Designing a minibinder against a VapC45 PIN-like domain protein

The target is the VapC45 PIN-like domain-containing protein from Phytoactinopolyspora.

Target sequence: MRPEFFLDRSLGKLVAQHLRDRGWIIHRIADHYADDAQDIPDEDWIEEGISRGWSLLTKDRRIRYREWERSALTHGVMFRLSNGNLSITQMVRWLENSRTRIWDVTSHAGPEIWVVYENEVIKRWPTD

Starting binder: MLTLADLEQYSLEEARAMFAGLVAIRANTPFSPEERAAFQDFVIHFLELFREYKRRHRAARRQ

Predicted complex (target, then binder):
């Protein structure tokens, strides 16, 4: 079964398009909510993805520290880029570099948070 | 048919646990494709009610 991903607002339209061009199945929060999803809480984004069986993808580093957002992540996998200041080209390249592992990890029951580095993706939560 | 009135009888914590429980059932049940689609529709319906429920809880806390 091919995995599907739900991108938060931090990952723009062009990242989504480039990943789709490379065979990823991408859903954007901006495509699901009015007004470009400007006022959608992280909790709602997480719950929507979980309700649909989609893995979450973000570059927001603060999400691992917010207890409320972790409480909403009850199942499945969230992927976070380790660097929030990457160019569009860098974001796509880093995700593509770890495509096989990322796609395999989407089958995990979770809840898990995996962090995407330039050439690897590592589970960072839960610890142990 | 599940309604918002049904959900209003539960605490926020209970309603969140119900949502998590539905997702766990989906993950652990070997549904046929048709059964999976029907259950998925129910999960989406539950989330819609749960969001309205949370919105009402937020409004009540502003008092």
């Amino acid at each position: 079964m091919r995995p599907e991903f739900f991108l938060d607002r931090s990952l723009g339209k062009l990242v989504a398009q480039h990943l789709r061009d490379r065979g990823w199945i991408i859903h954007r929060i901006a495509d699901h909510y009015a007004d470009d999803a400007q006022d959608i809480p992280d909790e709602d984004w997480i719950e929507e993805g979980i309700s649909r069986g989609w893995s979450l993808l973000t570059k927001d580093r603060r999400i691992r520290y917010r207890e409320w957002e972790r409480s909403a992540l009850t199942h499945g996998v969230m992927f976070r880029l380790s660097n929030g200041n990457l160019s569009i080209t860098q974001m796509v390249r880093w995700l593509e570099n770890s495509r096989t592992r990322i796609w395999d990890v989407t089958s995990h029951a979770g809840p898990e948070i995996w962090v995407v580095y330039e050439n690897e993706v590592i589970k960072r939560w839960p610890t142990d | 048919m599940l309604t918002l009135a049904d959900l209003e009888q539960y605490s926020l914590e209970e309603a969140r646990a119900m949502f998590a429980g539905l997702v766990a059932i989906r993950a652990n049940t070997p549904f046929s494709p048709e059964e999976r689609a029907a259950f998925q529709d129910f999960v989406i319906h539950f989330l819609e009610l749960f969001r309205e429920y949370k919105r009402r809880h937020r409004a009540a806390r502003r008092q």

Every structure and every verdict on binding below comes from computation, not measurement.

Variant 1 is F19L+R26E+K54R. On the binder's second helix, F19 rests against target E47, I50 and S51, and R26 hydrogen-bonds to the backbone of target I50 and S51. On the third, K54 forms salt bridges with target E43, D44 and E47. Predicted binding worsens sharply, so the starting design remains the reference. The variant cannot be placed reliably. Glutamate cannot donate hydrogen bonds as arginine does, which makes R26E a suspect, but the changes are not separated.

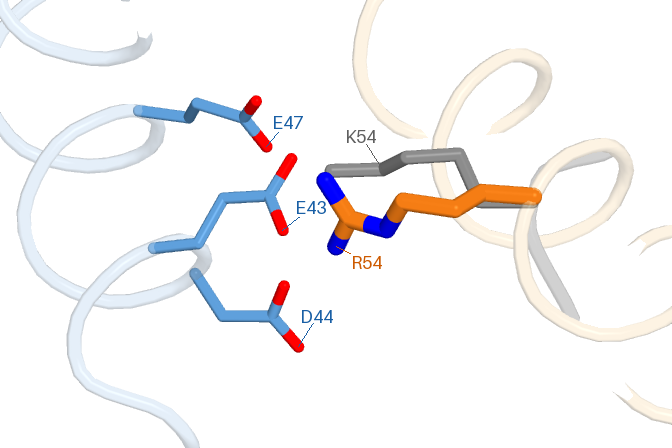
K54R overlaid on the earlier pose near target E43, D44 and E47, with the old side chain gray, the new one orange and target residues blue. The close-ups each come from a single predicted structure, whose polar contacts are dashed; the text follows the consensus of the predictions, so the two can differ.

Variant 2 is V43I+L47Y, both on the third helix. V43 touches target S51, and L47 lies across target E47, E48 and S51. Predicted binding is much higher, and this becomes the reference. I43 still meets target S51, while Y47 keeps the leucine's contacts and adds a hydrogen bond to the target D44 backbone. Binder R58 gains a salt bridge to target D44, though binder R51 loses its hydrogen bonds. Tyrosine probably suits this polar surface by both packing and bonding, but I43 may contribute too.

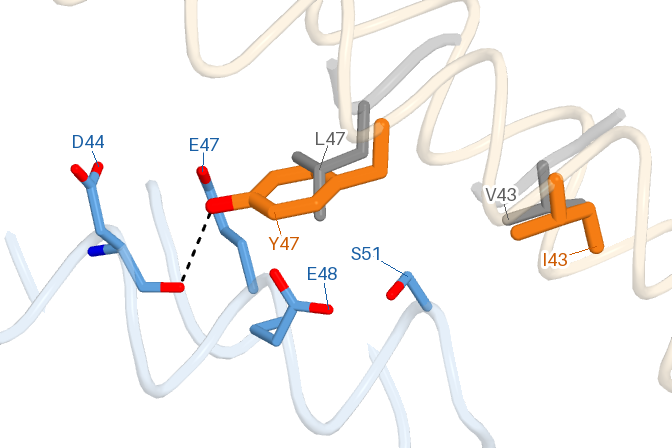
L47Y and V43I with target D44, E47, E48 and S51.

Variant 3 is I44D, at a third-helix residue that leans on target R52. The resulting binder is predicted to grip far less firmly than the reference. D44 only grazes target S51 and R52, forming no salt bridge. The position apparently needs nonpolar bulk against the arginine more than an opposite charge.

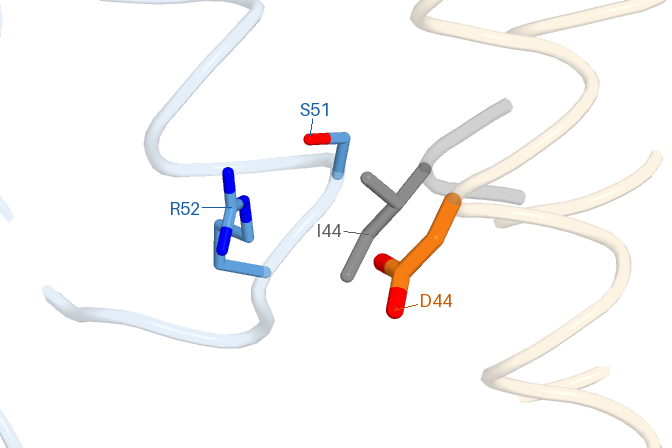
I44D with target S51 and R52.

Variant 4 is Y47G+H57L. Y47 covers target E47, E48 and S51 and bonds to the target D44 backbone, while H57, further along the helix, has no lasting contact. Modelled binding worsens greatly. Neither new residue engages the target, and added packing from binder F50 and K54 does not compensate. Glycine is the likelier cause, since it removes a central side chain and tends to destabilize helices.

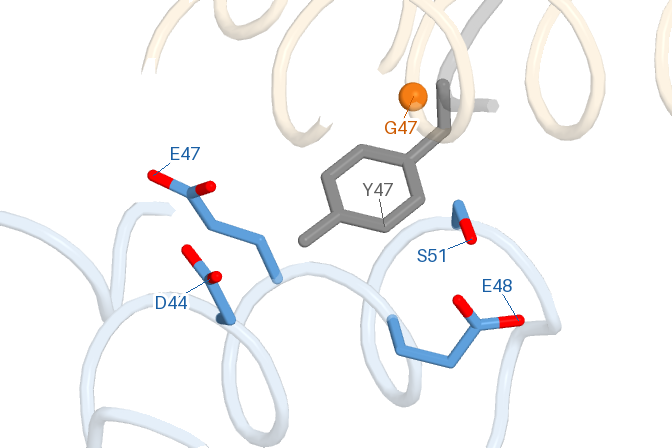
Y47G with target D44, E47, E48 and S51.

Variant 5 is M1G+A15V+A20V. M1 at the binder's tip and A15 in the second helix sit clear of the target, and A20 just brushes target T74. Computed binding is higher, and all three changes enter the reference. V20 now packs against target T74, while G1 and V15 stay out of contact. Better filling beside that target loop is a plausible explanation, though A20V is not tested alone.

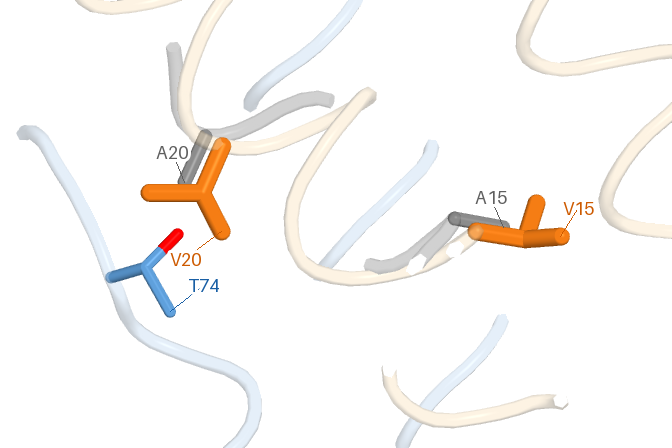
A20V and A15V with target T74.

Variant 6 is I43Q+Y47K. I43 touches target S51, and Y47 now hydrogen-bonds to target E47 alongside its earlier contacts. This binder is expected to hold on far less firmly than the reference, and no dependable pose emerges. Lysine might seem a match for the acidic surface, but swapping two packing residues for flexible polar ones probably costs too much fit.

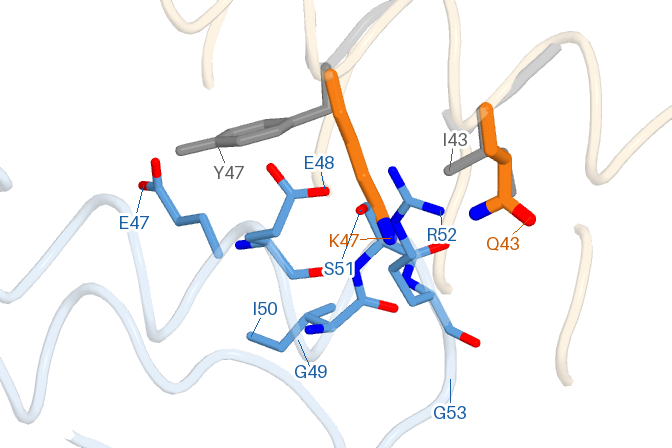
Y47K and I43Q overlaid on the earlier pose, near target E47 through G53.

Variant 7 is H57D, late in the third helix, where the histidine has no persistent target contact. Predicted binding improves, and the reference takes on D57. The aspartate does not engage the target either, so the contacts do not explain the gain.

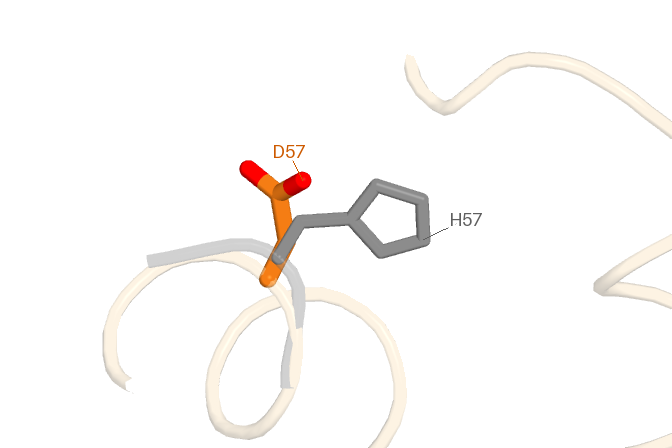
H57D, with no target residue close enough to be drawn.

Variant 8 is V20A+R26L+R58K. V20 meets target T74, R26 bonds to the backbone of target I50 and S51, and R58 lies on target P41 while pairing with target D44. Predicted binding is much lower. All three positions lose their contacts, although binder Q40 picks up target R52. Leucine cannot replace arginine's hydrogen bonds, and alanine and lysine may lack the reach, but the cost cannot be divided among them.

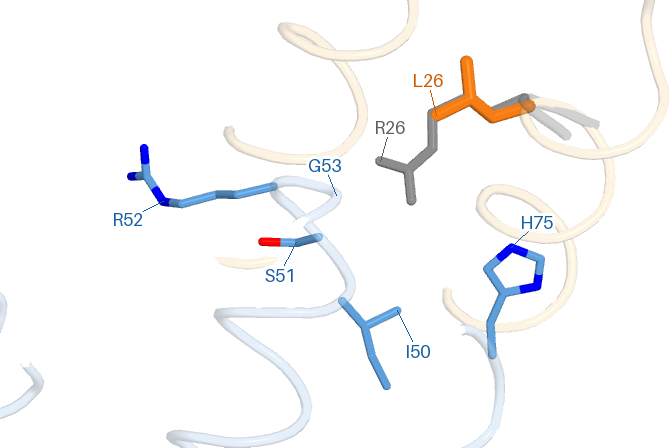
R26L with target I50, S51, R52, G53 and H75.

Variant 9 is Q40T+R51H+R58F, all on the third helix. Q40 bonds to the target S51 backbone, R51 and R58 form salt bridges with target D44, and they pack on target Y33 and P41 respectively. The modelled grip is weaker than the reference's. T40 touches target R52, H51 hydrogen-bonds to target D44, and F58 makes no lasting contact. Binder K54 also loses its bridge to target E43. Removing positive charge opposite an acidic patch is a likely factor.

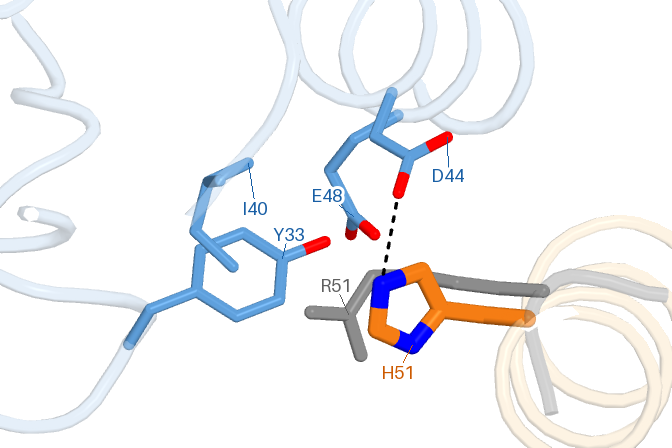
R51H with target Y33, I40, D44 and E48.

Variant 10 is E13A+M18F+I44Q. E13 and M18, in the second helix, have no regular target contact, and I44 rests on target R52. Computed binding worsens substantially. Q44 keeps that contact and bonds to target S51, while A13 and F18 remain uninvolved. However, the pose shifts, and binder R16, Y47 and R51 lose polar links to target E43, E47 and D44 respectively. Those losses probably outweigh the new bond, whichever change triggers them.

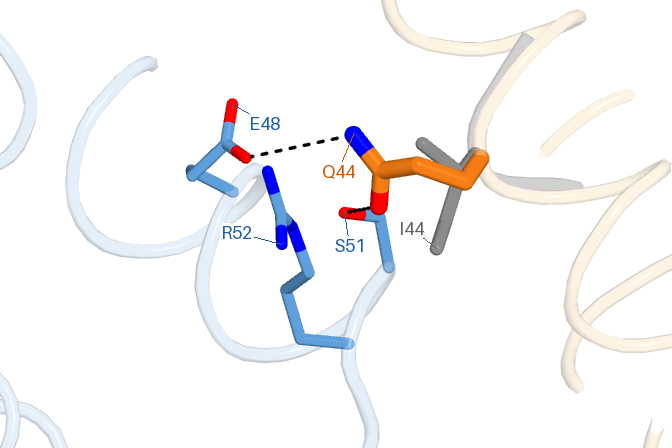
I44Q with target E48, S51 and R52.

Variant 11 is E48F, at a third-helix glutamate that only skims target R52. Predicted binding is lower. F48 gets no better purchase, and despite some new contacts nearby, binder Y47 loses its bond to target E47 and binder R51 its bridge to target D44. The ring may disturb its neighbours, or the glutamate's charge may help near target R52.

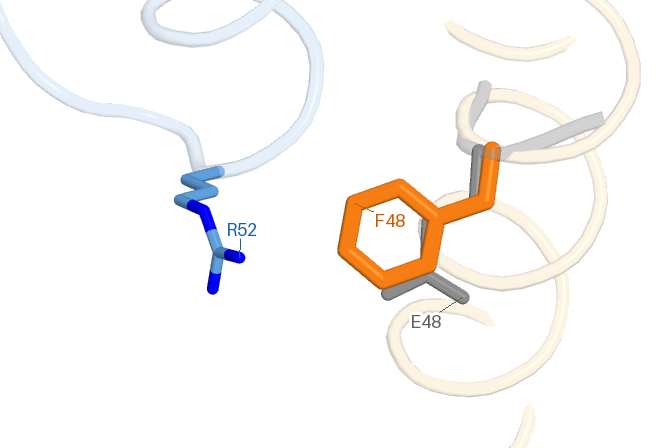
E48F with target R52.

Variant 12 is F50Y, where the third-helix phenylalanine makes glancing contact with target E47. This binder is predicted to grip about as firmly as the reference, which stays unchanged. Y50 lightly touches target E43 and E47, and binder R16 trades its bridge to target E43 for a bond to the target S71 backbone. This peripheral position seems to have room for a hydroxyl but little use for one.

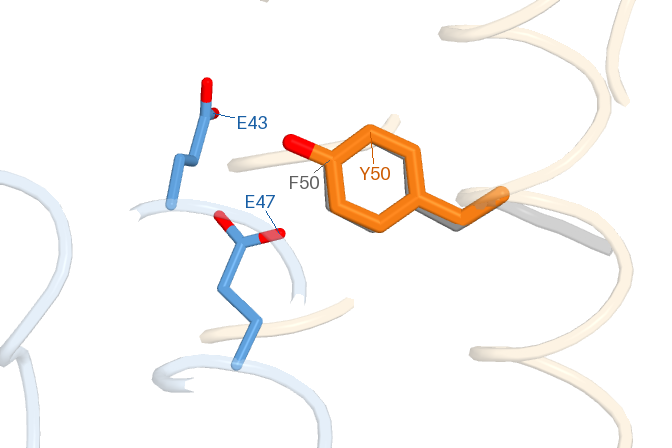
F50Y with target E43 and E47.

Variant 13 is A27H+Y47H. A27, in the second helix, is just within reach of target H75, and Y47 packs along the target helix, bonding to target E47 and the D44 backbone. Modelled binding worsens. H27 gains contact with target H75 and A109. H47 bonds to target E47 and E48 but misses the D44 backbone, and binder R16, F19 and R51 each give up contact. Histidine may be too short to stand in for tyrosine, though A27H could share the blame.

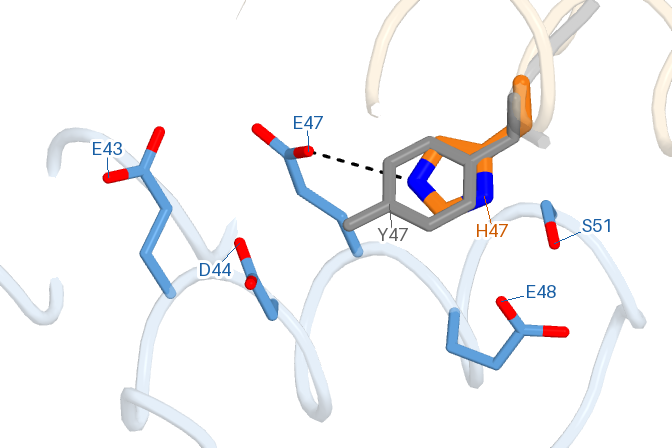
Y47H with target E43, D44, E47, E48 and S51.

Variant 14 is V20T+R51K. V20 sits against target T74, and R51 packs on target Y33 and pairs with target D44. Expected binding is lower. T20 keeps its contact, but K51 switches to target E48. Binder E48 ends up near that same negative charge, binder I44 leaves target R52, and binder K54 loses target E43. Charge alone seems insufficient at position 51, although the more polar T20 may also matter.

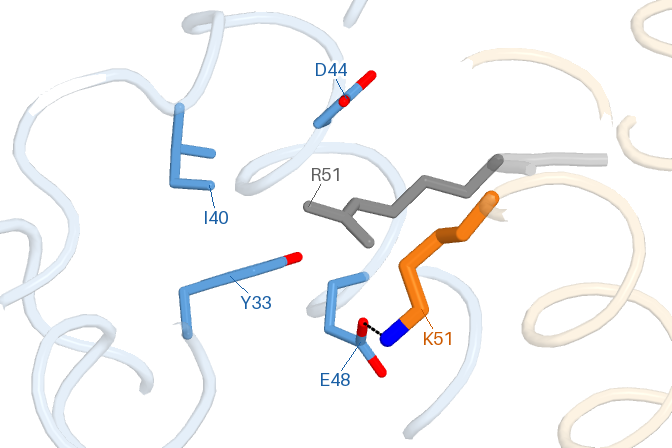
R51K with target Y33, I40, D44 and E48.

Variant 15 is R16Y+V20A+K54N. R16, in the second helix, forms salt bridges with target E43 and E47, K54 does so with both of those and target D44, and V20 touches target T74. The predicted grip is far weaker than the reference's, with no trustworthy pose. Stripping positive charge from the acidic patch is the probable reason, perhaps compounded by the smaller A20.

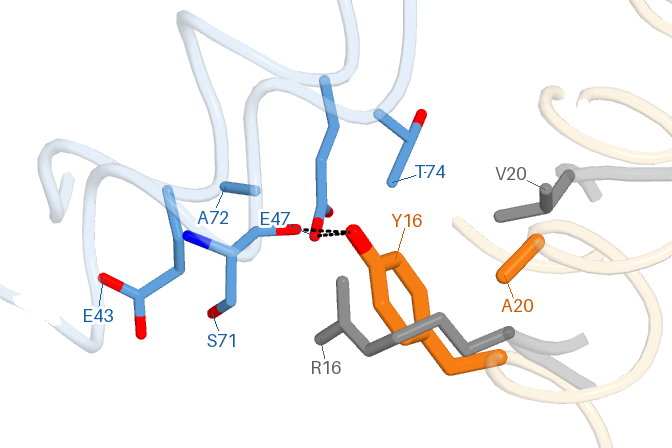
R16Y and V20A with target E43, E47, S71, A72 and T74.

Variant 16 is L12E+I44Q+Y47W. L12, in the second helix, has no stable contact, I44 meets target R52, and Y47 bonds to target E47 and the D44 backbone. Predicted binding worsens markedly. E12 brings negative charge close to target E43, and Q44 bonds to target S51 and R52. W47 packs broadly but trades the tyrosine's bonds for one to target E48, and binder R51 loses its bridge to target D44. Repulsion and lost anchors probably outweigh the new hydrogen bonds.

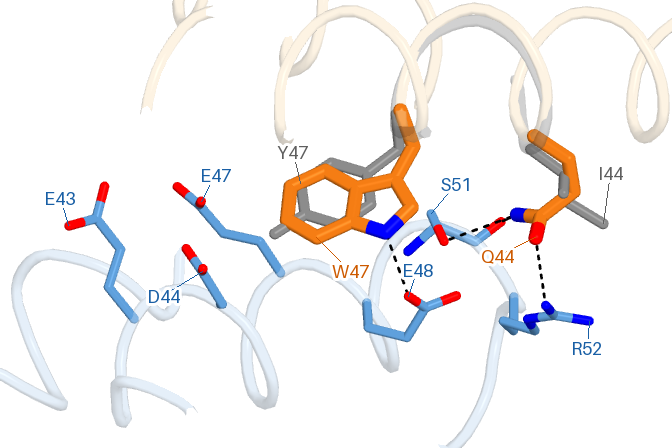
Y47W and I44Q with target E43, D44, E47, E48, S51 and R52.

Variant 17 is R26Y, replacing the arginine that bonds to the backbone of target I50 and S51. Computed binding is much lower, and the binder has no reliable placement. As the only change, it shows that the prediction depends heavily on position 26. Arginine probably caps the exposed carbonyls at the end of the target helix, a role that also fits the losses in variants carrying glutamate or leucine here.

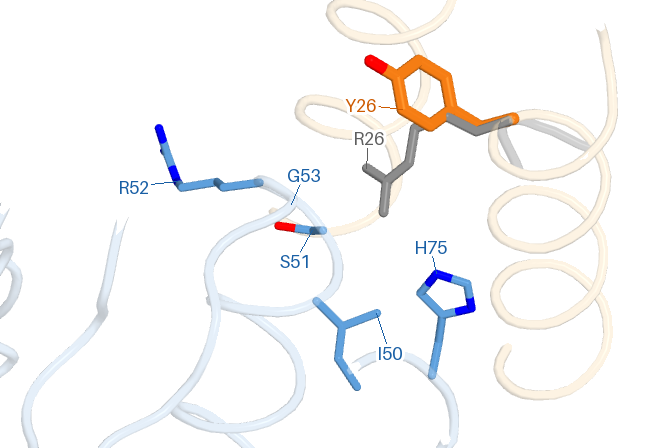
R26Y overlaid on the earlier pose, near target I50, S51, R52, G53 and H75.

Variant 18 is V20Y+Y47W. V20 packs against target T74, and Y47 bonds to target E47 and the D44 backbone. This binder is predicted to grip less firmly than the reference. Y20 reaches target E47, I50, A72 and L73, bonding to target E47 and the S71 backbone, while W47 again bonds to target E48 instead of the tyrosine's partners. The larger rings may fit less well despite their wider reach, though neither is tested alone.

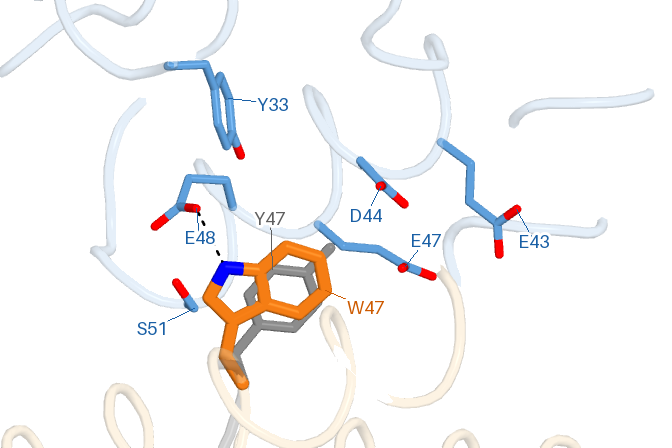
Y47W with target Y33, E43, D44, E47, E48 and S51.

The best design overall is variant 7, carrying M1G+A15V+A20V+V43I+L47Y+H57D. It has a confidently modelled interface and is predicted to bind far better than the start.

Final binder: GLTLADLEQYSLEEVRAMFVGLVAIRANTPFSPEERAAFQDFIIHFYELFREYKRRDRAARRQ

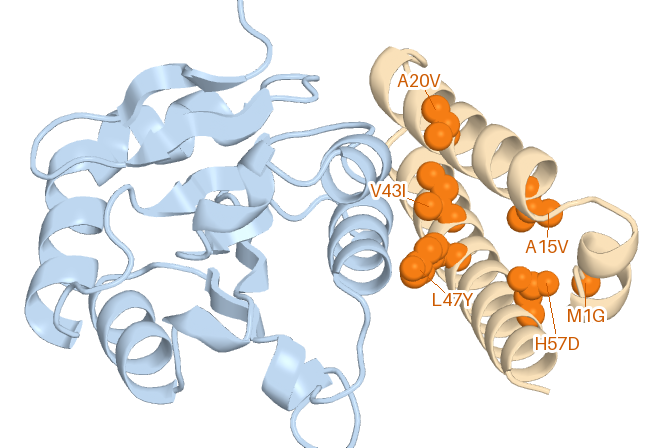
The final complex, with the target pale blue, the binder pale orange and side chains that differ from the start as orange spheres.

The predictions favor a binder that meets the target's acidic helix with positive charge: R16 opposite target E43 and E47, K54 opposite those and target D44, and R51 and R58 on target D44. At the end of that helix they favor hydrogen-bond donors to the backbone, R26 above all, with Q40 alongside. In the middle they favor Y47, which both packs and bonds, surrounded by nonpolar side chains: F19 on target E47, I50 and S51, V23 on target I50 and H75, I43 on target S51, I44 on target R52, and a modest V20 on target T74. Position 50 accepts phenylalanine or tyrosine, and aspartate is preferred to histidine at 57 for reasons the contacts do not show.

The predictions disfavor aspartate or glutamine at 44, phenylalanine at 48, negative charge near target E43, and every replacement tried for R26 or Y47. Designs that swap out the basic residues also fare worse, even when the charge is kept. Much of this evidence comes from combined changes, and it is most direct for R26, I44 and binder E48.